# Designing an antibody against a DUF6894 family protein

A methionine at the very start of the chain marks the binding site on our target, a DUF6894 family protein from Methylobacterium planeticum. The site also includes acidic loops and hydrophobic residues on a helix and a strand.

Target sequence: MPRYYFDLYAGGRTIRDDCGTELPDLKQAGERAIGALADHAQASSPNAPFAGSVTVRDADGGKLMTADMLLRSERRQA

Starting antibody Fv: VH: QVQLVQSGAEVKKPGASVKVSCKASGYTFTDHSVHWVRQAPGQGLEYMGWIRPKDGETNYAQKFQGRVTMTRDTSISTVYMEVRRLRSDDTAVYYCATGSAKPKVWGQGTLVTVSS VL: DIVMTQSPSSLSASVGDRVTITCRASQNIYSALHWYQHEPGKAPKLLIYAASNLAGGVTSRFSGSGSGTDFTLTISTLQPEDFATYYCLQMYEFPYTFGGGTKVDIK

Predicted complex (target, then binder):
């Protein structure tokens, strides 16, 4: 069972994953990366755009995929 | 220094079973999955499945489900792969390989010949 | 299951040639592709991991490129020890699957 590392990039900051998580395959790691982005976006200020990404690395440091999320709220009031 | 040493070649008749051992050294045995891959004569490599030594969890490719069993003995840092109800098309070299991300360090291979 | 199609299935080349081998996945596998060298009578050897990373102890004559569905292994200057069969392996989705292999023979 492979171990994957999830590095989060948001708000100009990097949160590096030094522990990793064992998952059956990269498909499931990708689903987890999207979930982590969604959770982080929910914790962010609701009146600011959210832009973030998660890079999924293997145990040898190989970058396997990057998941990106961009959430925009449109303020139409003057 | 990481090394996997497999058991010796076997000759079996159809319908029999074979159990190949794979002894690990040079690393913490429970830290990395062990993969099994085979190659039939004149064919390419075929991925069979993996075992996680920490808890014995396994995953088998559908083709092998029901005929293949992978086990481990953590006290001697050894993984076993058993194929039951052997057929002539199970003749192959069987490899174990370790690596958390992918097959990285390989055993020397074990030839299993199935002949009537 | 994800089908990995390698081409060519075999090739003949001379020492010093530049050799390229391709692997195509039946669906997006991102960069979850590894390359192996397999010499007759020996265990397979990891060459490239995560599409483009050179494995430890592997000569820099080997390089990998690509992502998504199309991947390439390149041998910049073929040497006598490089005559072998090469396999790609996808590890995006279980069951993991090898390509059919590319045999590189001496011309």
């Amino acid at each position: 069972m492979p171990r994957y590392y999830f590095d989060l990039y948001a708000g100009g900051r990097t949160i590096r994953d030094d522990c990793g998580t064992e998952l059956p395959d990269l498909k499931q790691a990708g689903e987890r990366a999207i979930g982590a982005l969604a959770d982080h976006a929910q914790a962010s200020s609701p009146n600011a755009p959210f832009a973030g990404s998660v890079t999924v690395r293997d145990a040898d440091g190989g970058k396997l995929m990057t998941a990106d999320m961009l959430l925009r709220s449109e303020r139409r009031q003057a | 220094q990481v090394q996997l040493v497999q058991s010796g070649a076997e000759v079996k008749k159809p319908g029999a079973s074979v159990k190949v051992s794979c002894k690990a050294s040079g690393y913490t045995f429970t830290d990395h999955s062990v993969h099994w891959v085979r190659q039939a004569p004149g064919q390419g490599l075929e991925y069979m499945g993996w075992i996680r030594p920490k808890d014995g969890e396994t995953n088998y490719a559908q083709k092998f489900q029901g005929r293949v069993t992978m086990t481990r003995d953590t006290s001697i840092s050894t993984v076993y792969m058993e194929v039951r109800r052997l057929r002539s098309d199970d003749t192959a070299v069987y490899y174990c390989a370790t690596g958390s991300a992918k097959p990285k360090v390989w055993g020397q291979g074990t030839l299993v010949t199935v002949s009537s | 299951d994800i089908v990995m199609t390698q081409s060519p299935s075999s090739l003949s080349a001379s020492v010093g040639d530049r050799v390229t081998i391709t692997c195509r996945a039946s669906q997006n596998i991102y960069s979850a592709l590894h390359w192996y060298q397999h010499e007759p009578g020996k265990a397979p050897k990891l060459l490239i991991y995560a599409a483009s990373n050179l494995a430890g102890g592997v000569t820099s004559r080997f390089s990998g490129s690509g992502s998504g569905t199309d991947f390439t292994l390149t041998i910049s200057t073929l040497q006598p020890e490089d005559f072998a069969t090469y396999y790609c392996l996808q590890m995006y989705e279980f069951p993991y699957t090898f390509g059919g292999g590319t045999k590189v023979d001496i011309k």

Structures and outcomes alike are computational: a prediction, not an assay, decides each verdict. Binder residues carry the prefix VH or VL, and unprefixed residues belong to the target. Numbering is sequential along each chain. The starting design is the current lead until a candidate beats it.

## VL A50T and VL Y96I

Q: Claim: the variant with VL A50T and VL Y96I binds better than the current lead. Agree or disagree?

A: Disagree; predicted binding is about equal. In CDR-L2, threonine keeps alanine's contact with G62 and adds L64. In CDR-L3, isoleucine loses tyrosine's hydrogen bond to the P24 backbone. The effects may be small or may cancel, and neither mutation is kept.

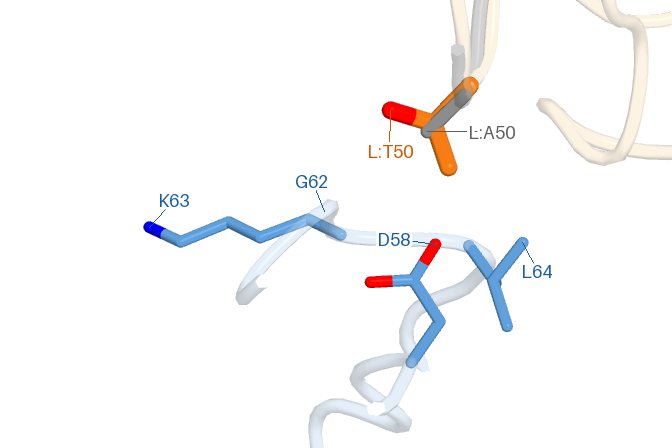
VL A50T beside D58, G62, K63 and L64, with the old side chain gray, the new one orange and target residues blue. Each close-up shows one of several predicted models, with close polar atoms joined by dashes; the description keeps to bonds found in a majority of the models.

## VH S100G, VL Y30N and VL Y49M

Q: Would VH S100G, VL Y30N and VL Y49M make the binder better?

A: Probably not; the prediction looks worse. Glycine in CDR-H3 loses the backbone hydrogen bond with R3, perhaps through added flexibility. Asparagine still touches M65. The framework methionine rests against D60 but gives up tyrosine's hydrogen bond there and its contact with G62. Any of these changes could contribute.

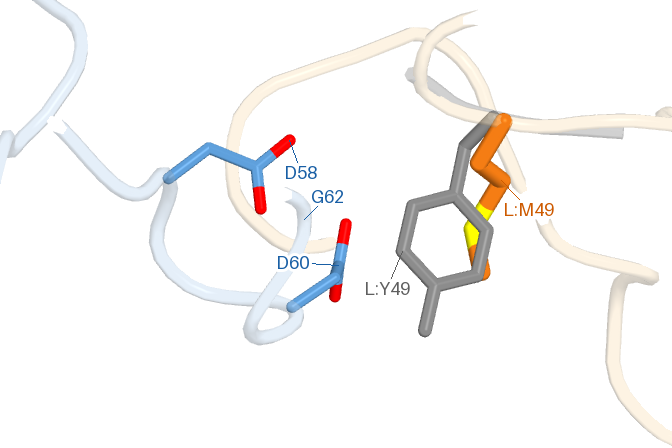
VL Y49M beside D58, D60 and G62.

## VH K102Y

Q: Is complex formation favoured or disfavoured by VH K102Y?

A: Disfavoured, in the model. This CDR-H3 lysine forms salt bridges with D58 and D60, whereas tyrosine only hydrogen-bonds to D60. The acidic loop appears to want a positive charge here.

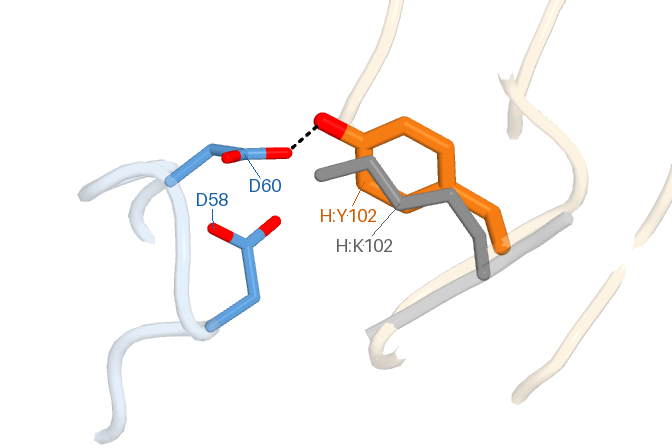
VH K102Y beside D58 and D60.

## VH R52K, VL I29L and VL S31L

Q: If we make VH R52K, VL I29L and VL S31L, do we lose affinity?

A: No, we are predicted to gain it. In CDR-L1, VL L31 retains serine's contacts with L64 and also reaches K63, while VL position 29 still only grazes L26. In CDR-H2, lysine keeps the E22 salt bridge and lies against E22 instead of M1. VH A101 also picks up A59. Extra packing may explain the gain, though no mutation is isolated. All three enter the current lead.

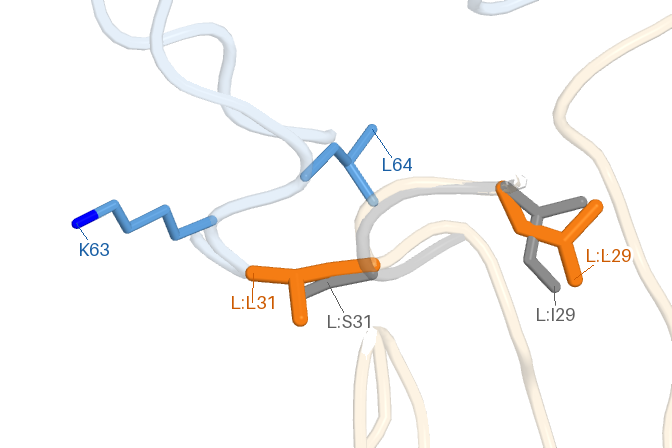
VL S31L and VL I29L with K63 and L64.

## VH S100W and VH A101Y

Q: Claim: VH S100W with VH A101Y beats the current lead. Agree or disagree?

A: Disagree; it is predicted to bind far worse. Tryptophan keeps the R3 backbone bond and adds packing against R3 and A59. Tyrosine keeps D58 and trades A59 for P2, Y4 and L64. These contacts do not explain the drop, though large rings may crowd CDR-H3.

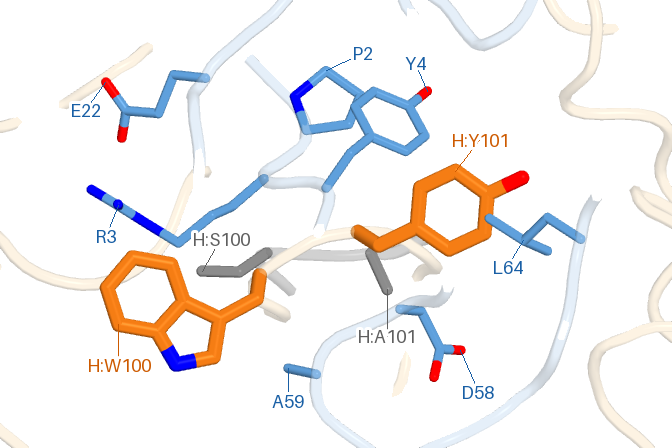
VH A101Y and VH S100W among P2, R3, Y4, D58, A59 and L64.

## VH K52E and VH A101P

Q: Would VH K52E and VH A101P improve the binder?

A: Probably not; modelled binding looks far worse. Glutamate replaces the salt bridge to E22 with a like charge, although VH K54 now pairs with E22. Proline trades A59 for P2 and Y4, and neighbouring VH S100 loses its R3 backbone bond. Repulsion and a distorted loop are both plausible causes.

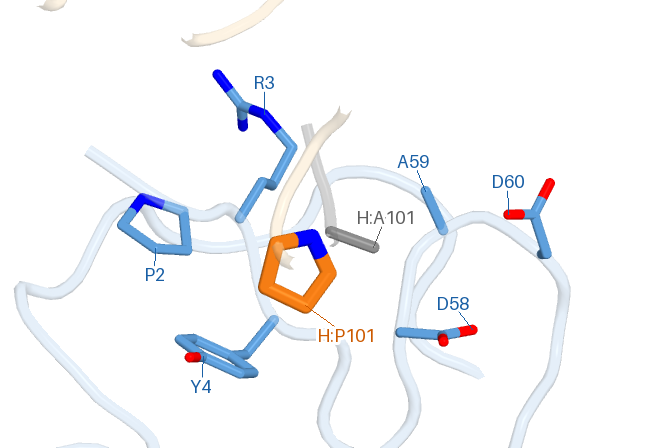
VH A101P among P2, R3, Y4, D58 and A59.

## VH W50Y, VH S100Y and VL Y49W

Q: Do VH W50Y, VH S100Y and VL Y49W favour or disfavour complex formation?

A: They strongly disfavour it in the prediction. VH Y50 still meets M1, but VH Y100 exchanges the R3 backbone bond for contact with A59. VL W49 reaches D58 but loses the hydrogen bond to D60, and the salt bridge from VH K104 to D60 also disappears. New packing seemingly cannot replace these polar contacts.

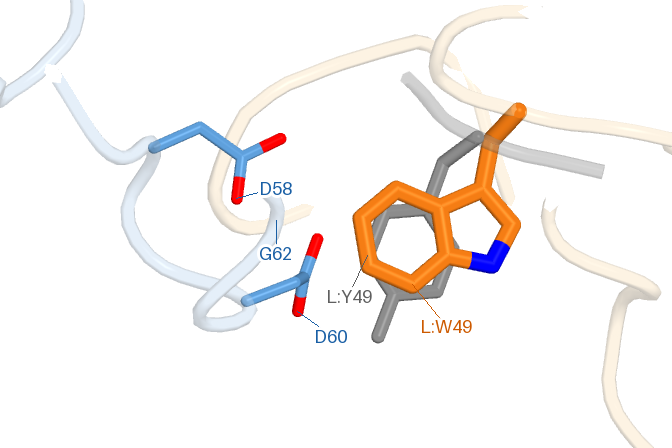
VL Y49W beside D58, D60 and G62.

## VH K104N and VL Y92W

Q: If we make VH K104N and VL Y92W, do we lose affinity?

A: Yes, predicted affinity falls sharply. Asparagine removes the charge that pairs with D60, and tryptophan enlarges a CDR-L3 residue seated against L26 and K27. The model cannot place this antibody reliably, so its new contacts are unknown.

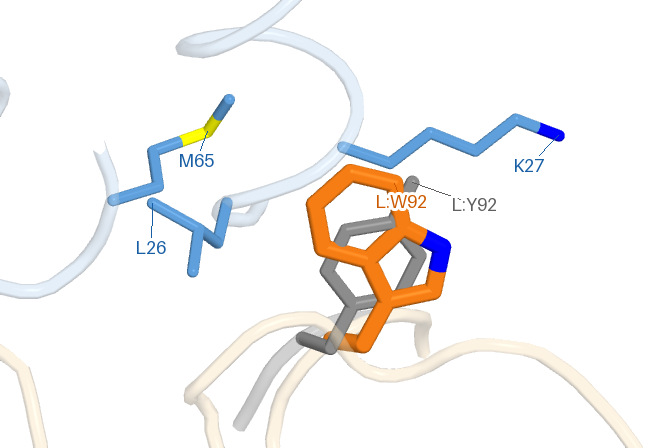
VL Y92W with L26, K27 and M65.

## VH K52N

Q: Claim: the VH K52N variant is a better binder than the current lead. Agree or disagree?

A: Disagree; it is expected to bind worse. The E22 salt bridge becomes a hydrogen bond, and VH A101 loses contact with A59. This single mutation suggests that polarity is no substitute for positive charge opposite E22.

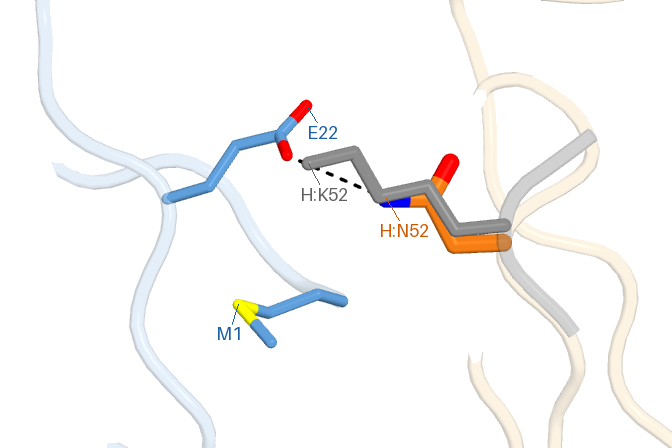
VH K52N beside M1 and E22.

## VL Y96I

Q: Would VL Y96I alone make the binder better?

A: Probably not; predicted binding looks about unchanged. The hydrogen bond to P24 goes, as does the contact between VH A101 and A59, so both seem dispensable. The current lead keeps its tyrosine.

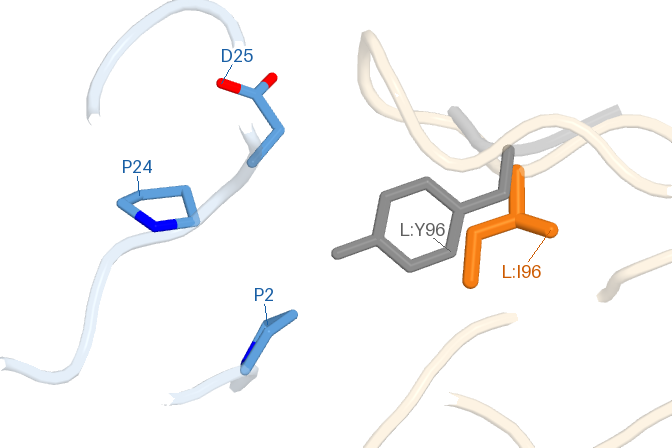
VL Y96I with P2, P24 and D25.

## VL Y30W and VL L31I

Q: Is complex formation favoured or disfavoured by VL Y30W and VL L31I?

A: Strongly disfavoured, by prediction. In the current lead these residues lie along K63, L64 and M65, with a backbone bond to L64. A larger ring or a beta-branched side chain might spoil that fit, but no dependable structure emerges to check.

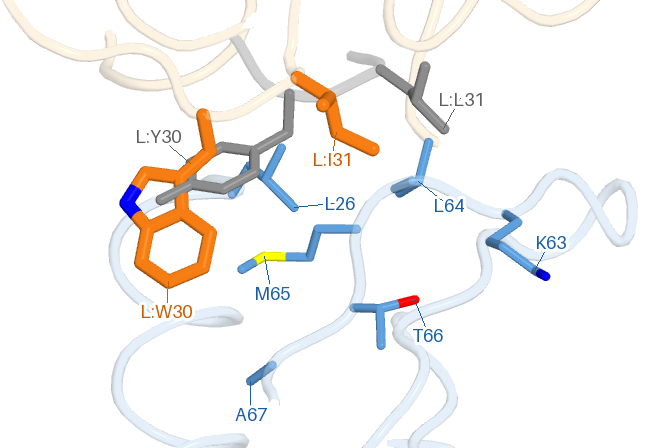
VL Y30W and VL L31I with L26, K63, L64 and M65.

## VH S100T and VL E93D

Q: Do VH S100T and VL E93D cost us affinity?

A: Yes, computed affinity drops steeply. Threonine keeps the R3 backbone bond and touches A59 in place of VH A101. The shorter aspartate keeps the K27 salt bridge but sits near the like charge of D25. That repulsion, or threonine's branching, may be responsible.

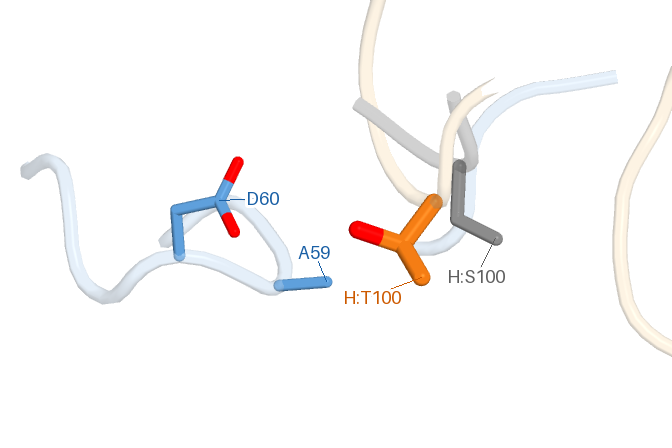
VH S100T beside A59 and D60.

## VH W50M

Q: Claim: VH W50M improves on the current lead. Agree or disagree?

A: Agree, it is predicted to bind better. Tryptophan in CDR-H2 touches M1, while methionine reaches both M1 and P2. Elsewhere, VH E57 meets M1 and VL M91 gains a backbone hydrogen bond with L26. A flexible hydrophobic chain may let the target's N-terminus settle more snugly. This candidate becomes the current lead.

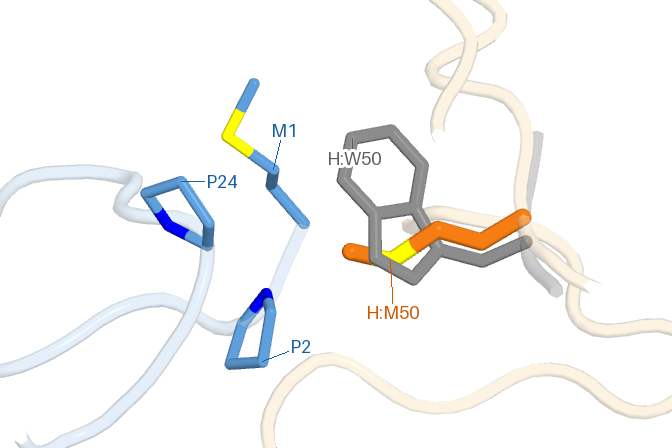
VH W50M beside M1, P2 and P24.

## VH S33A, VH K52L and VL A32F

Q: Would VH S33A, VH K52L and VL A32F give a better binder?

A: Probably not; the prediction looks far worse. Alanine replaces a CDR-H1 serine that hydrogen-bonds to the M1 backbone, leucine removes the charge facing E22, and phenylalanine adds bulk where alanine already meets L26. The modelled complex is too uncertain to separate these effects.

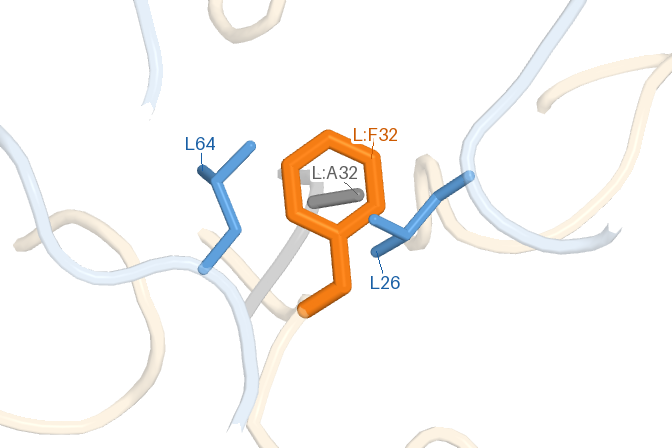
VL A32F with L26 and L64.

## VH A101P, VH K104S and VL L31G

Q: Is the complex favoured or disfavoured by VH A101P, VH K104S and VL L31G?

A: Heavily disfavoured in the model, which finds no trustworthy arrangement. Proline may constrain CDR-H3 near D58 and A59, serine cannot form the D60 salt bridge, and glycine has no side chain to lay against L64. Any of them could matter.

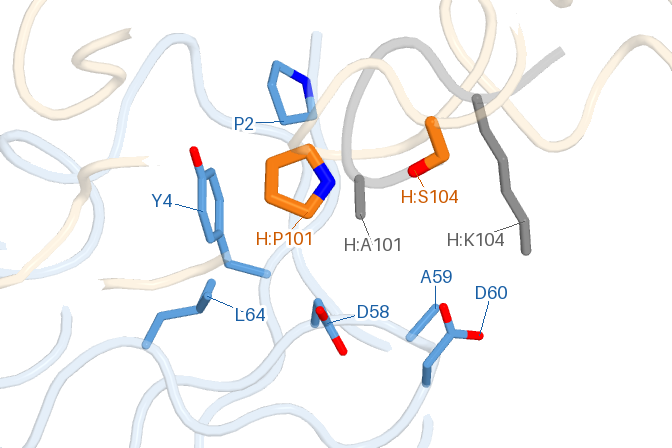
VH A101P and VH K104S with P2, Y4, D58, A59 and D60.

## VL M91R and VL F94K

Q: If we make VL M91R and VL F94K, do we lose affinity?

A: Yes, expected affinity falls a long way. The original CDR-L3 residues bond through their backbones to L26 and D25, respectively. Swapping hydrophobic side chains for charged ones may unsettle the loop, though without a reliable structure this remains a guess.

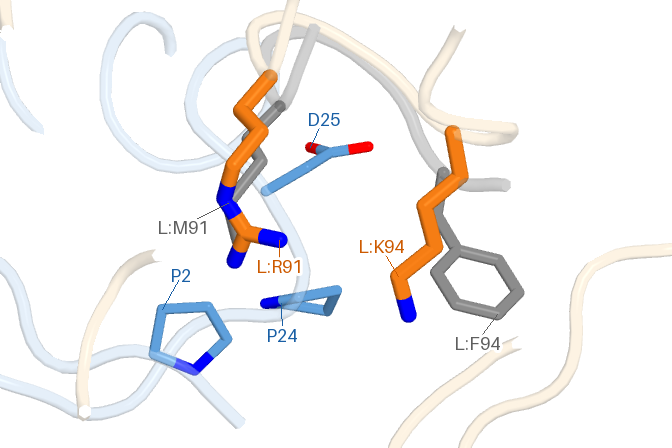
VL M91R and VL F94K with P2, P24 and D25.

## VH K52R and VH K102R

Q: Claim: VH K52R with VH K102R binds better than the current lead. Agree or disagree?

A: Agree, predicted binding improves. VH R52, the starting residue restored, keeps the E22 salt bridge and regains M1. VH R102 keeps the bridges to D58 and D60. Arginine's broad charged group may suit these carboxylates, but neither mutation is tested alone. Both are kept.

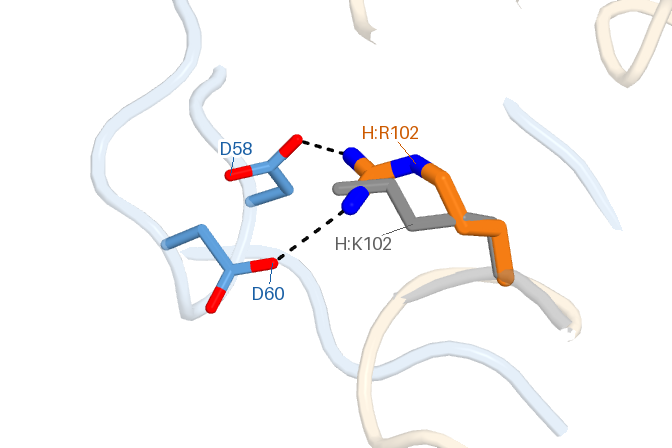
VH K102R beside D58 and D60.

## What the target wants

The best design overall: VH: QVQLVQSGAEVKKPGASVKVSCKASGYTFTDHSVHWVRQAPGQGLEYMGMIRPKDGETNYAQKFQGRVTMTRDTSISTVYMEVRRLRSDDTAVYYCATGSARPKVWGQGTLVTVSS VL: DIVMTQSPSSLSASVGDRVTITCRASQNLYLALHWYQHEPGKAPKLLIYAASNLAGGVTSRFSGSGSGTDFTLTISTLQPEDFATYYCLQMYEFPYTFGGGTKVDIK

It carries VH W50M, VH K102R, VL I29L and VL S31L. Its interface is modelled with confidence, and it is predicted to bind far better than the start.

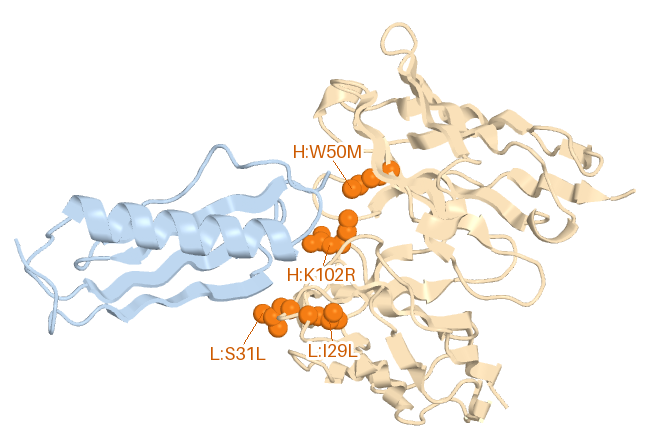
The final complex, with the target pale blue, the binder pale orange and side chains that differ from the start as orange spheres.

The predictions favour positive charge opposite the acidic loops: arginine or lysine at VH 52 for E22, and at VH 102 for D58 and D60, with arginines in the best design. At VH 50 they favour flexible methionine over tryptophan against M1 and P2. VL 96 tolerates losing its hydrogen bond.

The remaining evidence comes from combined mutations and is less certain. It favours keeping VH K104 and VL Y49 at D60, VH S33 at M1, and small VH S100 and VH A101 beside R3 and D58. It also supports VL Y30 and VL L31 along K63 to M65, VL Y92 against L26 and K27, and VL E93 paired with K27.

The predictions argue against neutralising or reversing the positive charges, and more tentatively against rings or proline at VH 100 and 101, extra bulk beside L26, and charges at VL 91 and 94.